# Side-chain swaps in a nanobody modelled against SdhE

Target, the FAD assembly factor SdhE from Gammaproteobacteria (possibly a single domain): MDHNRLRWAARRGMLELDLLLTTFVERGYPQARPEDQARFERLLTCEDQDLFGWLMGRSEAPDAELRAIVAVVLDVCRAAP

Starting nanobody (VHH): QVQLQESGGGLVQAGGSLRLSCATSTHIDSLMLVAWFRQAPGKEREFVAVLFTFPDSTDYANSVKNRFTISRDNAKNTVYLQMNSLKPEDTAVYYCAAAERGGSYRRPEYYANWGQGTQVTVSS

Predicted structure:
Amino acid sequence: MDHNRLRWAARRGMLELDLLLTTFVERGYPQARPEDQARFERLLTCEDQDLFGWLMGRSEAPDAELRAIVAVVLDVCRAAP
Amino acid sequence: QVQLQESGGGLVQAGGSLRLSCATSTHIDSLMLVAWFRQAPGKEREFVAVLFTFPDSTDYANSVKNRFTISRDNAKNTVYLQMNSLKPEDTAVYYCAAAERGGSYRRPEYYANWGQGTQVTVSS
Repeated sequence: MDHNRLRWAARRGMLELDLLLTTFVERGYPQARPEDQARFERLLTCEDQDLFGWLMGRSEAPDAELRAIVAVVLDVCRAAP
Repeated sequence: QVQLQESGGGLVQAGGSLRLSCATSTHIDSLMLVAWFRQAPGKEREFVAVLFTFPDSTDYANSVKNRFTISRDNAKNTVYLQMNSLKPEDTAVYYCAAAERGGSYRRPEYYANWGQGTQVTVSS
């Protein structure tokens, strides 16, 4: 995995999304199980309005794998100082 | 600013195939997204397909899924749209577009860089 490309893919140009996604890239992704790494990479292919709604708790992702990784991202971001 | 040039359009009978090319002025990997849109007369541009350069992934409009395939050749700085089982309703000007970050990739207004388009006409 090219971590620099992962970091680049996480930057969307929206402050709140960038904070959450970049925090997971740096603090969560390296320690994540391969299944969650793949789920996160899939999450990065979703559109920003969907990501925003899911990560801000305004809507729920439509499938269980996306819901799982959204929960993991949020858990990592809550634990970060 | 990346420059994009489409080619490969033409006239084809229903059921036929065409391959469109989108030549980019930079390495494909310097772009996050390369997408195809199309515009029929009197209609708005509509999403056709997108290629993510990372993670290496693709998505398609429902109307073309399983008939069209987006791919790339990094050595030639070119993205392709293979169009099979063409129908008269596929008749449109096809445009490629590129973005340097992820976003609302199905919306044409999120792309700042566009080619000039190539005409595809599918006769019945």

The site spanned two stretches of SdhE, R5 to G13 and E41 to Q49, each partly helix and partly loop. Nanobody CDR1 lay against target W8 and A9, CDR2 bridged the helices, and CDR3 reached W8, R12, E47 and Q49. Both chains are numbered sequentially.

All structures and binding effects here were computed, not measured. Each round applied swaps to the reference, the best nanobody so far, which changed only where stated.

## 1. E100M and S104R

Together, these CDR3 swaps left predicted binding about the same. M100 kept the hydrogen bond to target W8, which used the backbone and so did not need glutamate. R104 lost the serine's hydrogen bond to target Q49 and only grazed E47 and Q49.

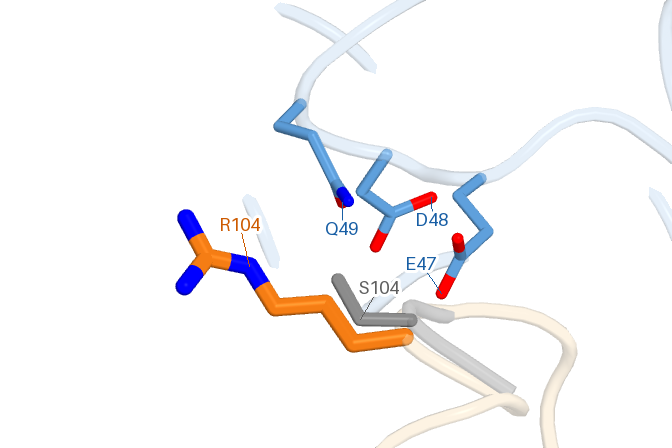
S104R near target E47, D48 and Q49, with the old side chain gray, the new one orange and target residues blue. In every panel, a dashed line is a polar contact in that particular model; some don't hold up in repeat predictions, and the text doesn't count them.

## 2. S104R

Alone, S104R gave a far poorer predicted binder. Serine had hydrogen-bonded to target Q49, whereas the arginine variant could not be placed reliably. The contacts did not explain why it had been tolerated alongside E100M.

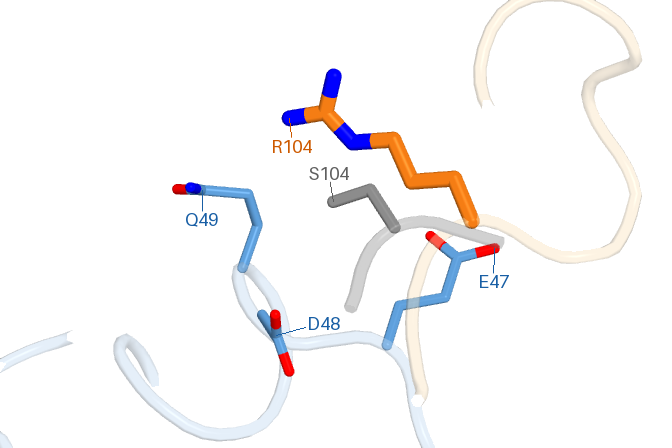
S104R with target E47, D48 and Q49.

## 3. F52S and G102P

The predicted effect of F52S with G102P was strongly negative, and the binding pose became uncertain. In CDR2, F52 had rested on target T45; in CDR3, G102 had brushed R12 and D48. Serine offers less packing surface and proline restricts the backbone, so either could have been responsible.

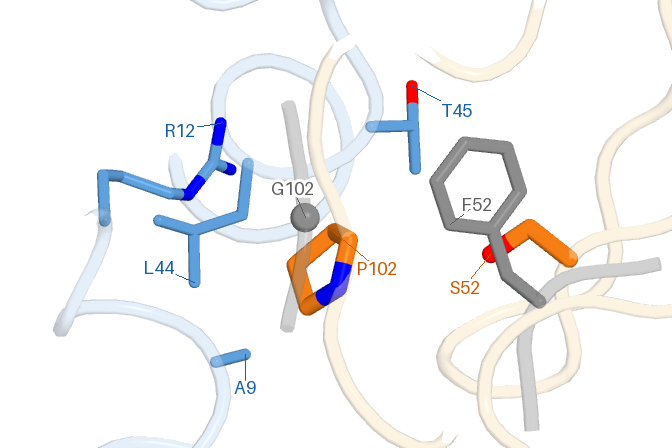
F52S and G102P with target A9, R12, L44 and T45.

## 4. G102N and S104R

This pair was predicted to stabilize the complex and became the reference. Unlike glycine, N102 packed against target R12 and hydrogen-bonded to the L44 backbone, linking both stretches of the site. R104 again only skimmed E47 and Q49. Since S104R alone had fared badly, the asparagine probably supplied the gain, at least in this pairing.

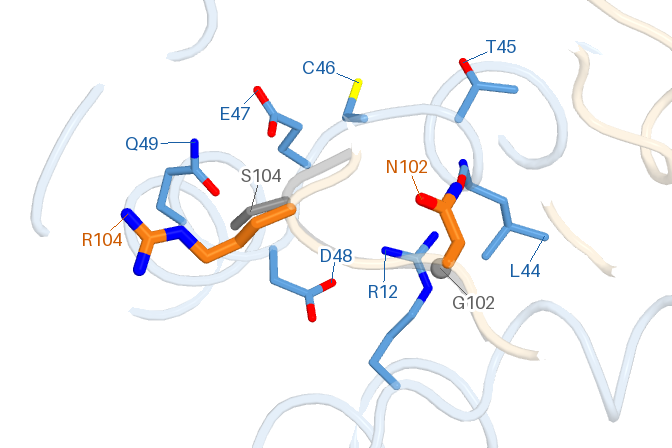
G102N and S104R with target R12 and L44 through Q49.

## 5. S30D and R107K

Combining S30D in CDR1 with R107K in CDR3 produced a poorer predicted binder. Position 30 remained at the fringe of target W8, while K107 lost the arginine's slight contact with E47. Such peripheral changes did not clearly explain the decline.

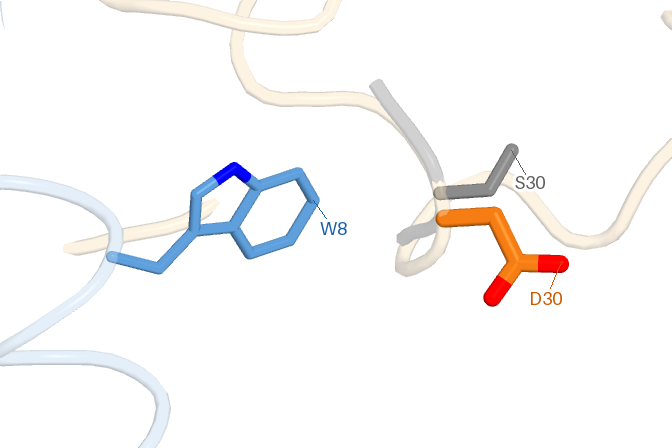
S30D beside target W8.

## 6. F54Y and R106Y

These swaps were predicted to destabilize the complex greatly, leaving no dependable pose. In CDR2, F54 had covered a largely nonpolar target patch around R5, L6 and A9, where a hydroxyl might fit poorly. In CDR3, R106 had lain against the oppositely charged target E47 and bonded to it through the backbone. Their effects could not be separated here.

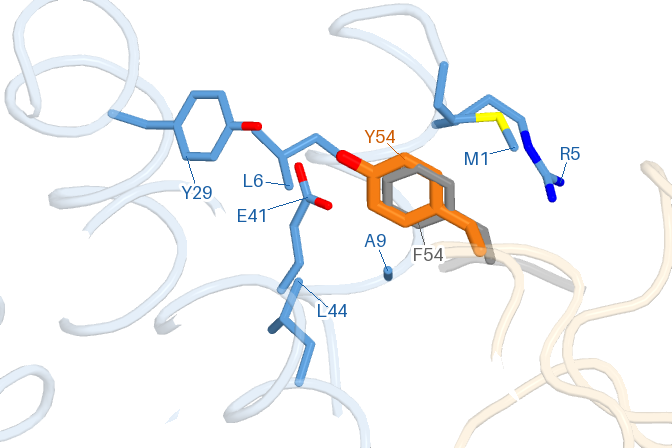
F54Y among target M1, R5, L6, A9, Y29, E41 and L44.

## 7. R101Q

R101Q, in CDR3, had a large negative predicted effect. Arginine had packed against target R12; glutamine instead hydrogen-bonded to the R11 backbone. The long arginine side chain apparently offered more through packing than the new bond replaced, despite lying beside another positive charge.

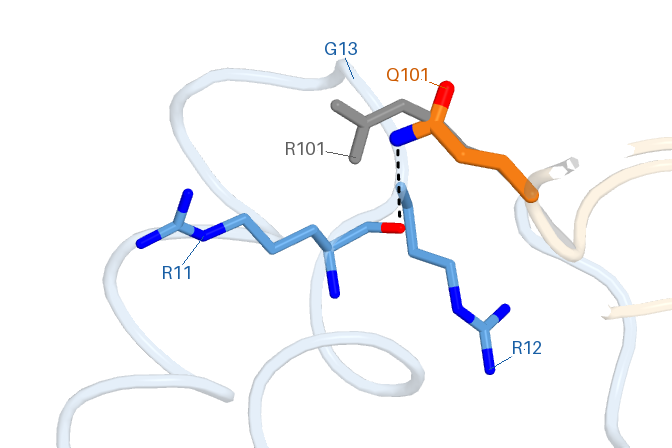
R101Q with target R11, R12 and G13.

## 8. E100M

By itself, E100M was predicted to be roughly neutral. The backbone hydrogen bond to target W8 persisted, again suggesting that the glutamate's charge was dispensable. Elsewhere, nanobody D29 lost a salt bridge to target R5, with no evident net cost.

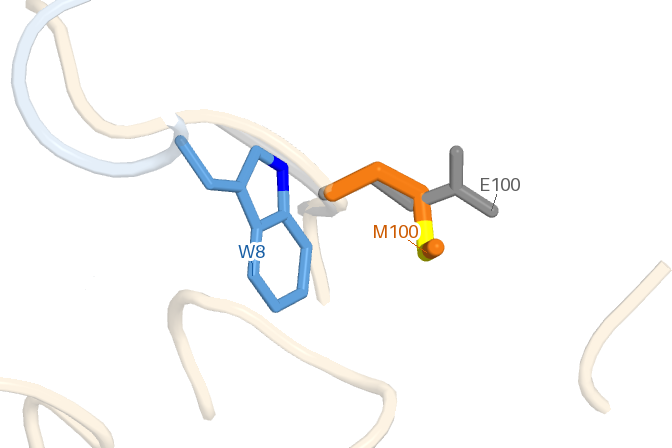
E100M beside target W8.

## 9. Y105F

Y105F, in CDR3, yielded a better predicted binder and was carried forward. Phenylalanine kept the tyrosine's backbone hydrogen bond and packing with target E47, and also packed against T45 and C46. Removing the hydroxyl may have let the ring settle more closely along this segment.

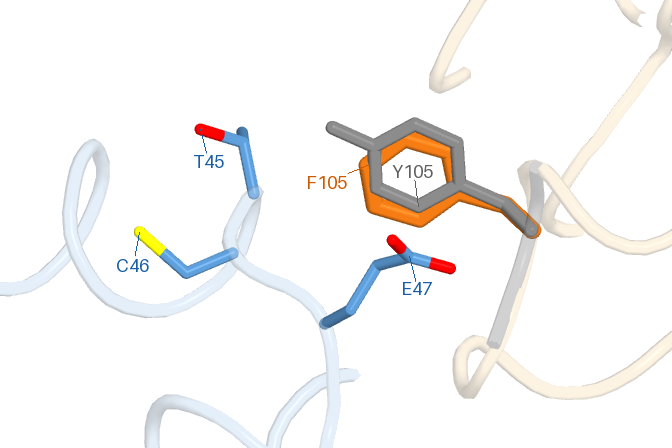
Y105F against target T45, C46 and E47.

## 10. F105I

The predicted effect of F105I was sharply negative. Isoleucine retained the backbone bond to target E47 but lost the packing along T45, C46 and E47. Neighbouring nanobody R106 also lost its hold on E47. Hydrophobicity alone therefore seemed insufficient, and a flat ring probably supported this part of CDR3.

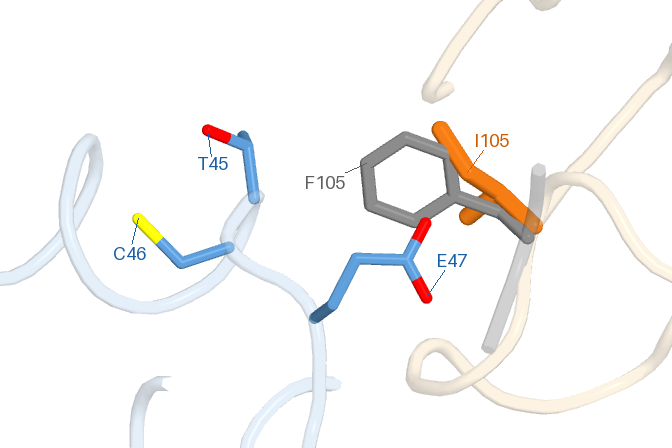
F105I with target T45, C46 and E47.

## 11. F54T and R106Y

With F54T and R106Y, the nanobody was a much poorer predicted binder and had no well-defined placement. Threonine is probably too small to cover target R5, L6 and A9 as F54 had. However, the arginine that had contacted target E47 was also replaced, so the loss could not be assigned to position 54.

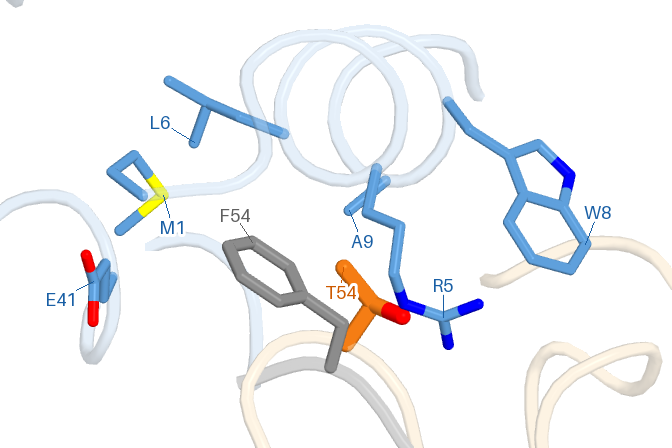
F54T, laid onto the earlier design's pose, with target M1, R5, L6, W8, A9 and E41.

## 12. L31P and P55D

L31P with P55D was predicted to destabilize the complex severely, and no reliable pose emerged. In CDR1, L31 had only brushed target R5 and W8, but proline could have distorted the loop. In CDR2, P55 had packed against target E41 and T45, where aspartate might be repelled by the glutamate. Neither explanation was tested separately.

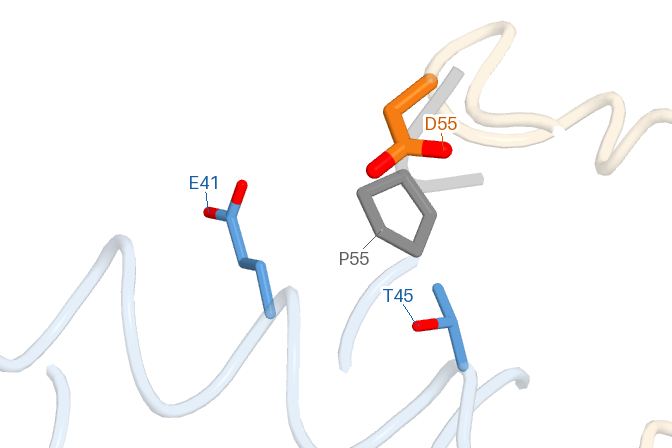
P55D, laid onto the earlier design's pose, with target E41 and T45.

## 13. F52S

On its own, F52S had a strongly negative predicted effect. With the ring that had rested on target T45 removed, the nanobody's placement was again uncertain. Serine was probably too short to reach that surface, and this swap could have sufficed for the loss in round 3.

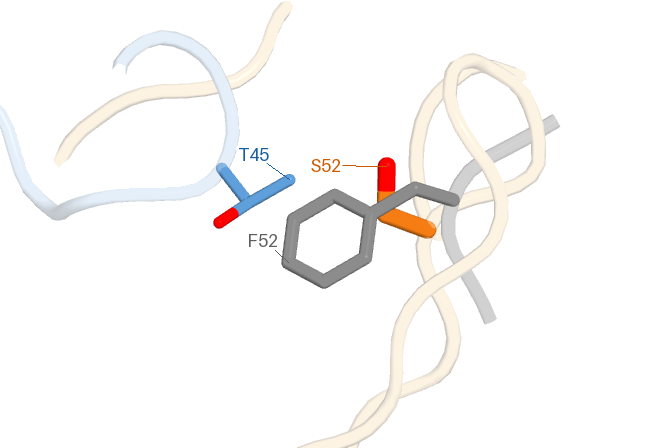
F52S beside target T45.

## 14. E100M and Y110H

The predicted effect of these CDR3 swaps was positive, and both entered the reference. M100 kept the backbone bond to target W8 and now packed against it, as suits a flexible nonpolar chain beside an indole ring. Position 110 made no persistent target contact as either residue. E100M had been neutral in an earlier reference and Y110H was never tried alone, so neither could be credited individually.

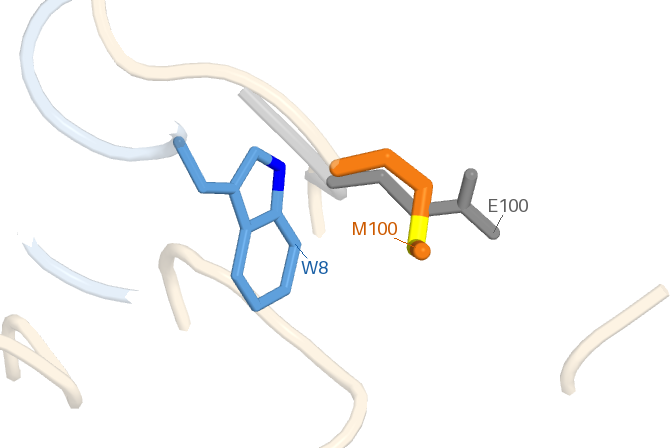
E100M with target W8.

## 15. R106Y

R106Y alone made a far poorer predicted binder. Tyrosine still packed against target E47 and hydrogen-bonded to it, but the backbone bond and the complementary charge were gone. Nanobody N102 gained a bond to the target A9 backbone while R101 lost contact with G13, suggesting that CDR3 had shifted. This swap might also have accounted for rounds 6 and 11.

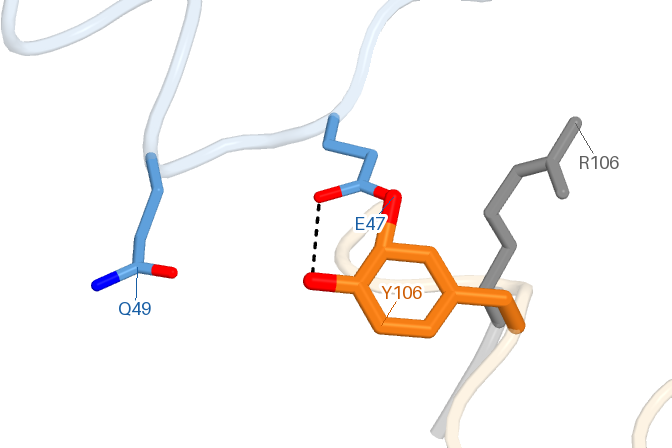
R106Y with target E47 and Q49.

## 16. F52Q

F52Q left the predicted stability essentially unchanged and was not retained. Unlike serine, glutamine still packed against target T45, and it added a bond to that residue's backbone, so reach seemed to matter more than aromaticity. Nanobody P55 and S57 gained packing with target L44 and T45, respectively, and R106 formed a salt bridge to E47. Perhaps offsetting this, M100 lost its packing with target W8, and F105 with T45 and C46.

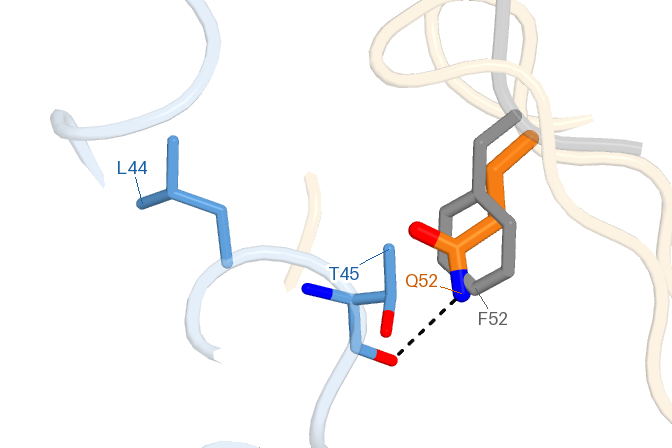
F52Q with target L44 and T45.

## 17. G103Y

G103Y, in CDR3, was predicted to destabilize the complex markedly. Glycine had formed a backbone-to-backbone hydrogen bond with target D48, whereas tyrosine only grazed R12, C46, E47 and D48. Nanobody N102 gained a backbone bond to target R12, but R101 lost its packing along R11 to G13. The bulky ring probably prevented the loop's close approach.

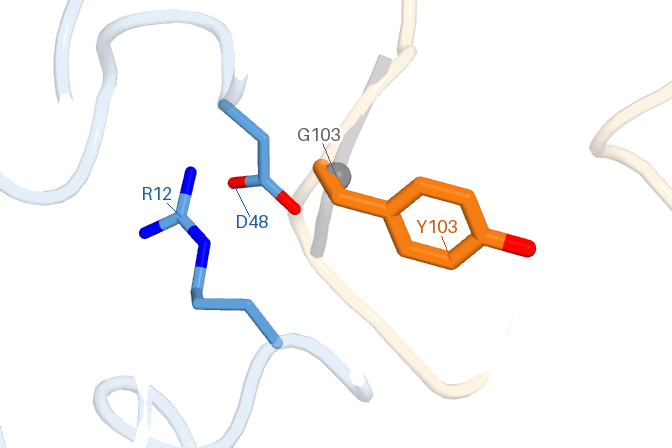
G103Y with target R12 and D48.

## The final design and what the predictions favor

The best design, from round 14, carried E100M, G102N, S104R, Y105F and Y110H. It was a far better predicted binder than the start, with a confidently modelled interface.

Final nanobody: QVQLQESGGGLVQAGGSLRLSCATSTHIDSLMLVAWFRQAPGKEREFVAVLFTFPDSTDYANSVKNRFTISRDNAKNTVYLQMNSLKPEDTAVYYCAAAMRNGRFRRPEHYANWGQGTQVTVSS

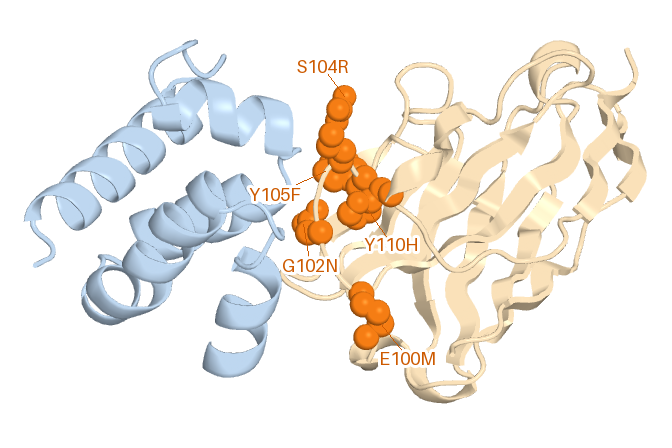
The final complex, with the target pale blue, the nanobody pale orange and side chains that differ from the start as orange spheres.

The predictions favored a CDR3 that joined the target's R11 to G13 loop to its L44 to Q49 segment. This called for a long arginine at nanobody position 101, asparagine at 102 to reach the target L44 backbone, and glycine at 103 to approach D48. Phenylalanine at 105 covered target T45 to E47, with arginine at 106 beside E47. M100 suited target W8 and R104 finally hydrogen-bonded to Q49, but both appeared only in improvements that included another swap.

In CDR2, position 52 needed enough length to pack against target T45, from either phenylalanine or glutamine. Nanobody M32, T53, F54 and P55 contacted the helices from start to finish, although their individual importance was not isolated.

The predictions argued against serine at 52, glutamine at 101, bulk at 103, isoleucine at 105, tyrosine at 106, and S104R unaccompanied. Above all, they favored preserving close packing and backbone hydrogen bonds, whose loss a new polar contact did not reliably repay.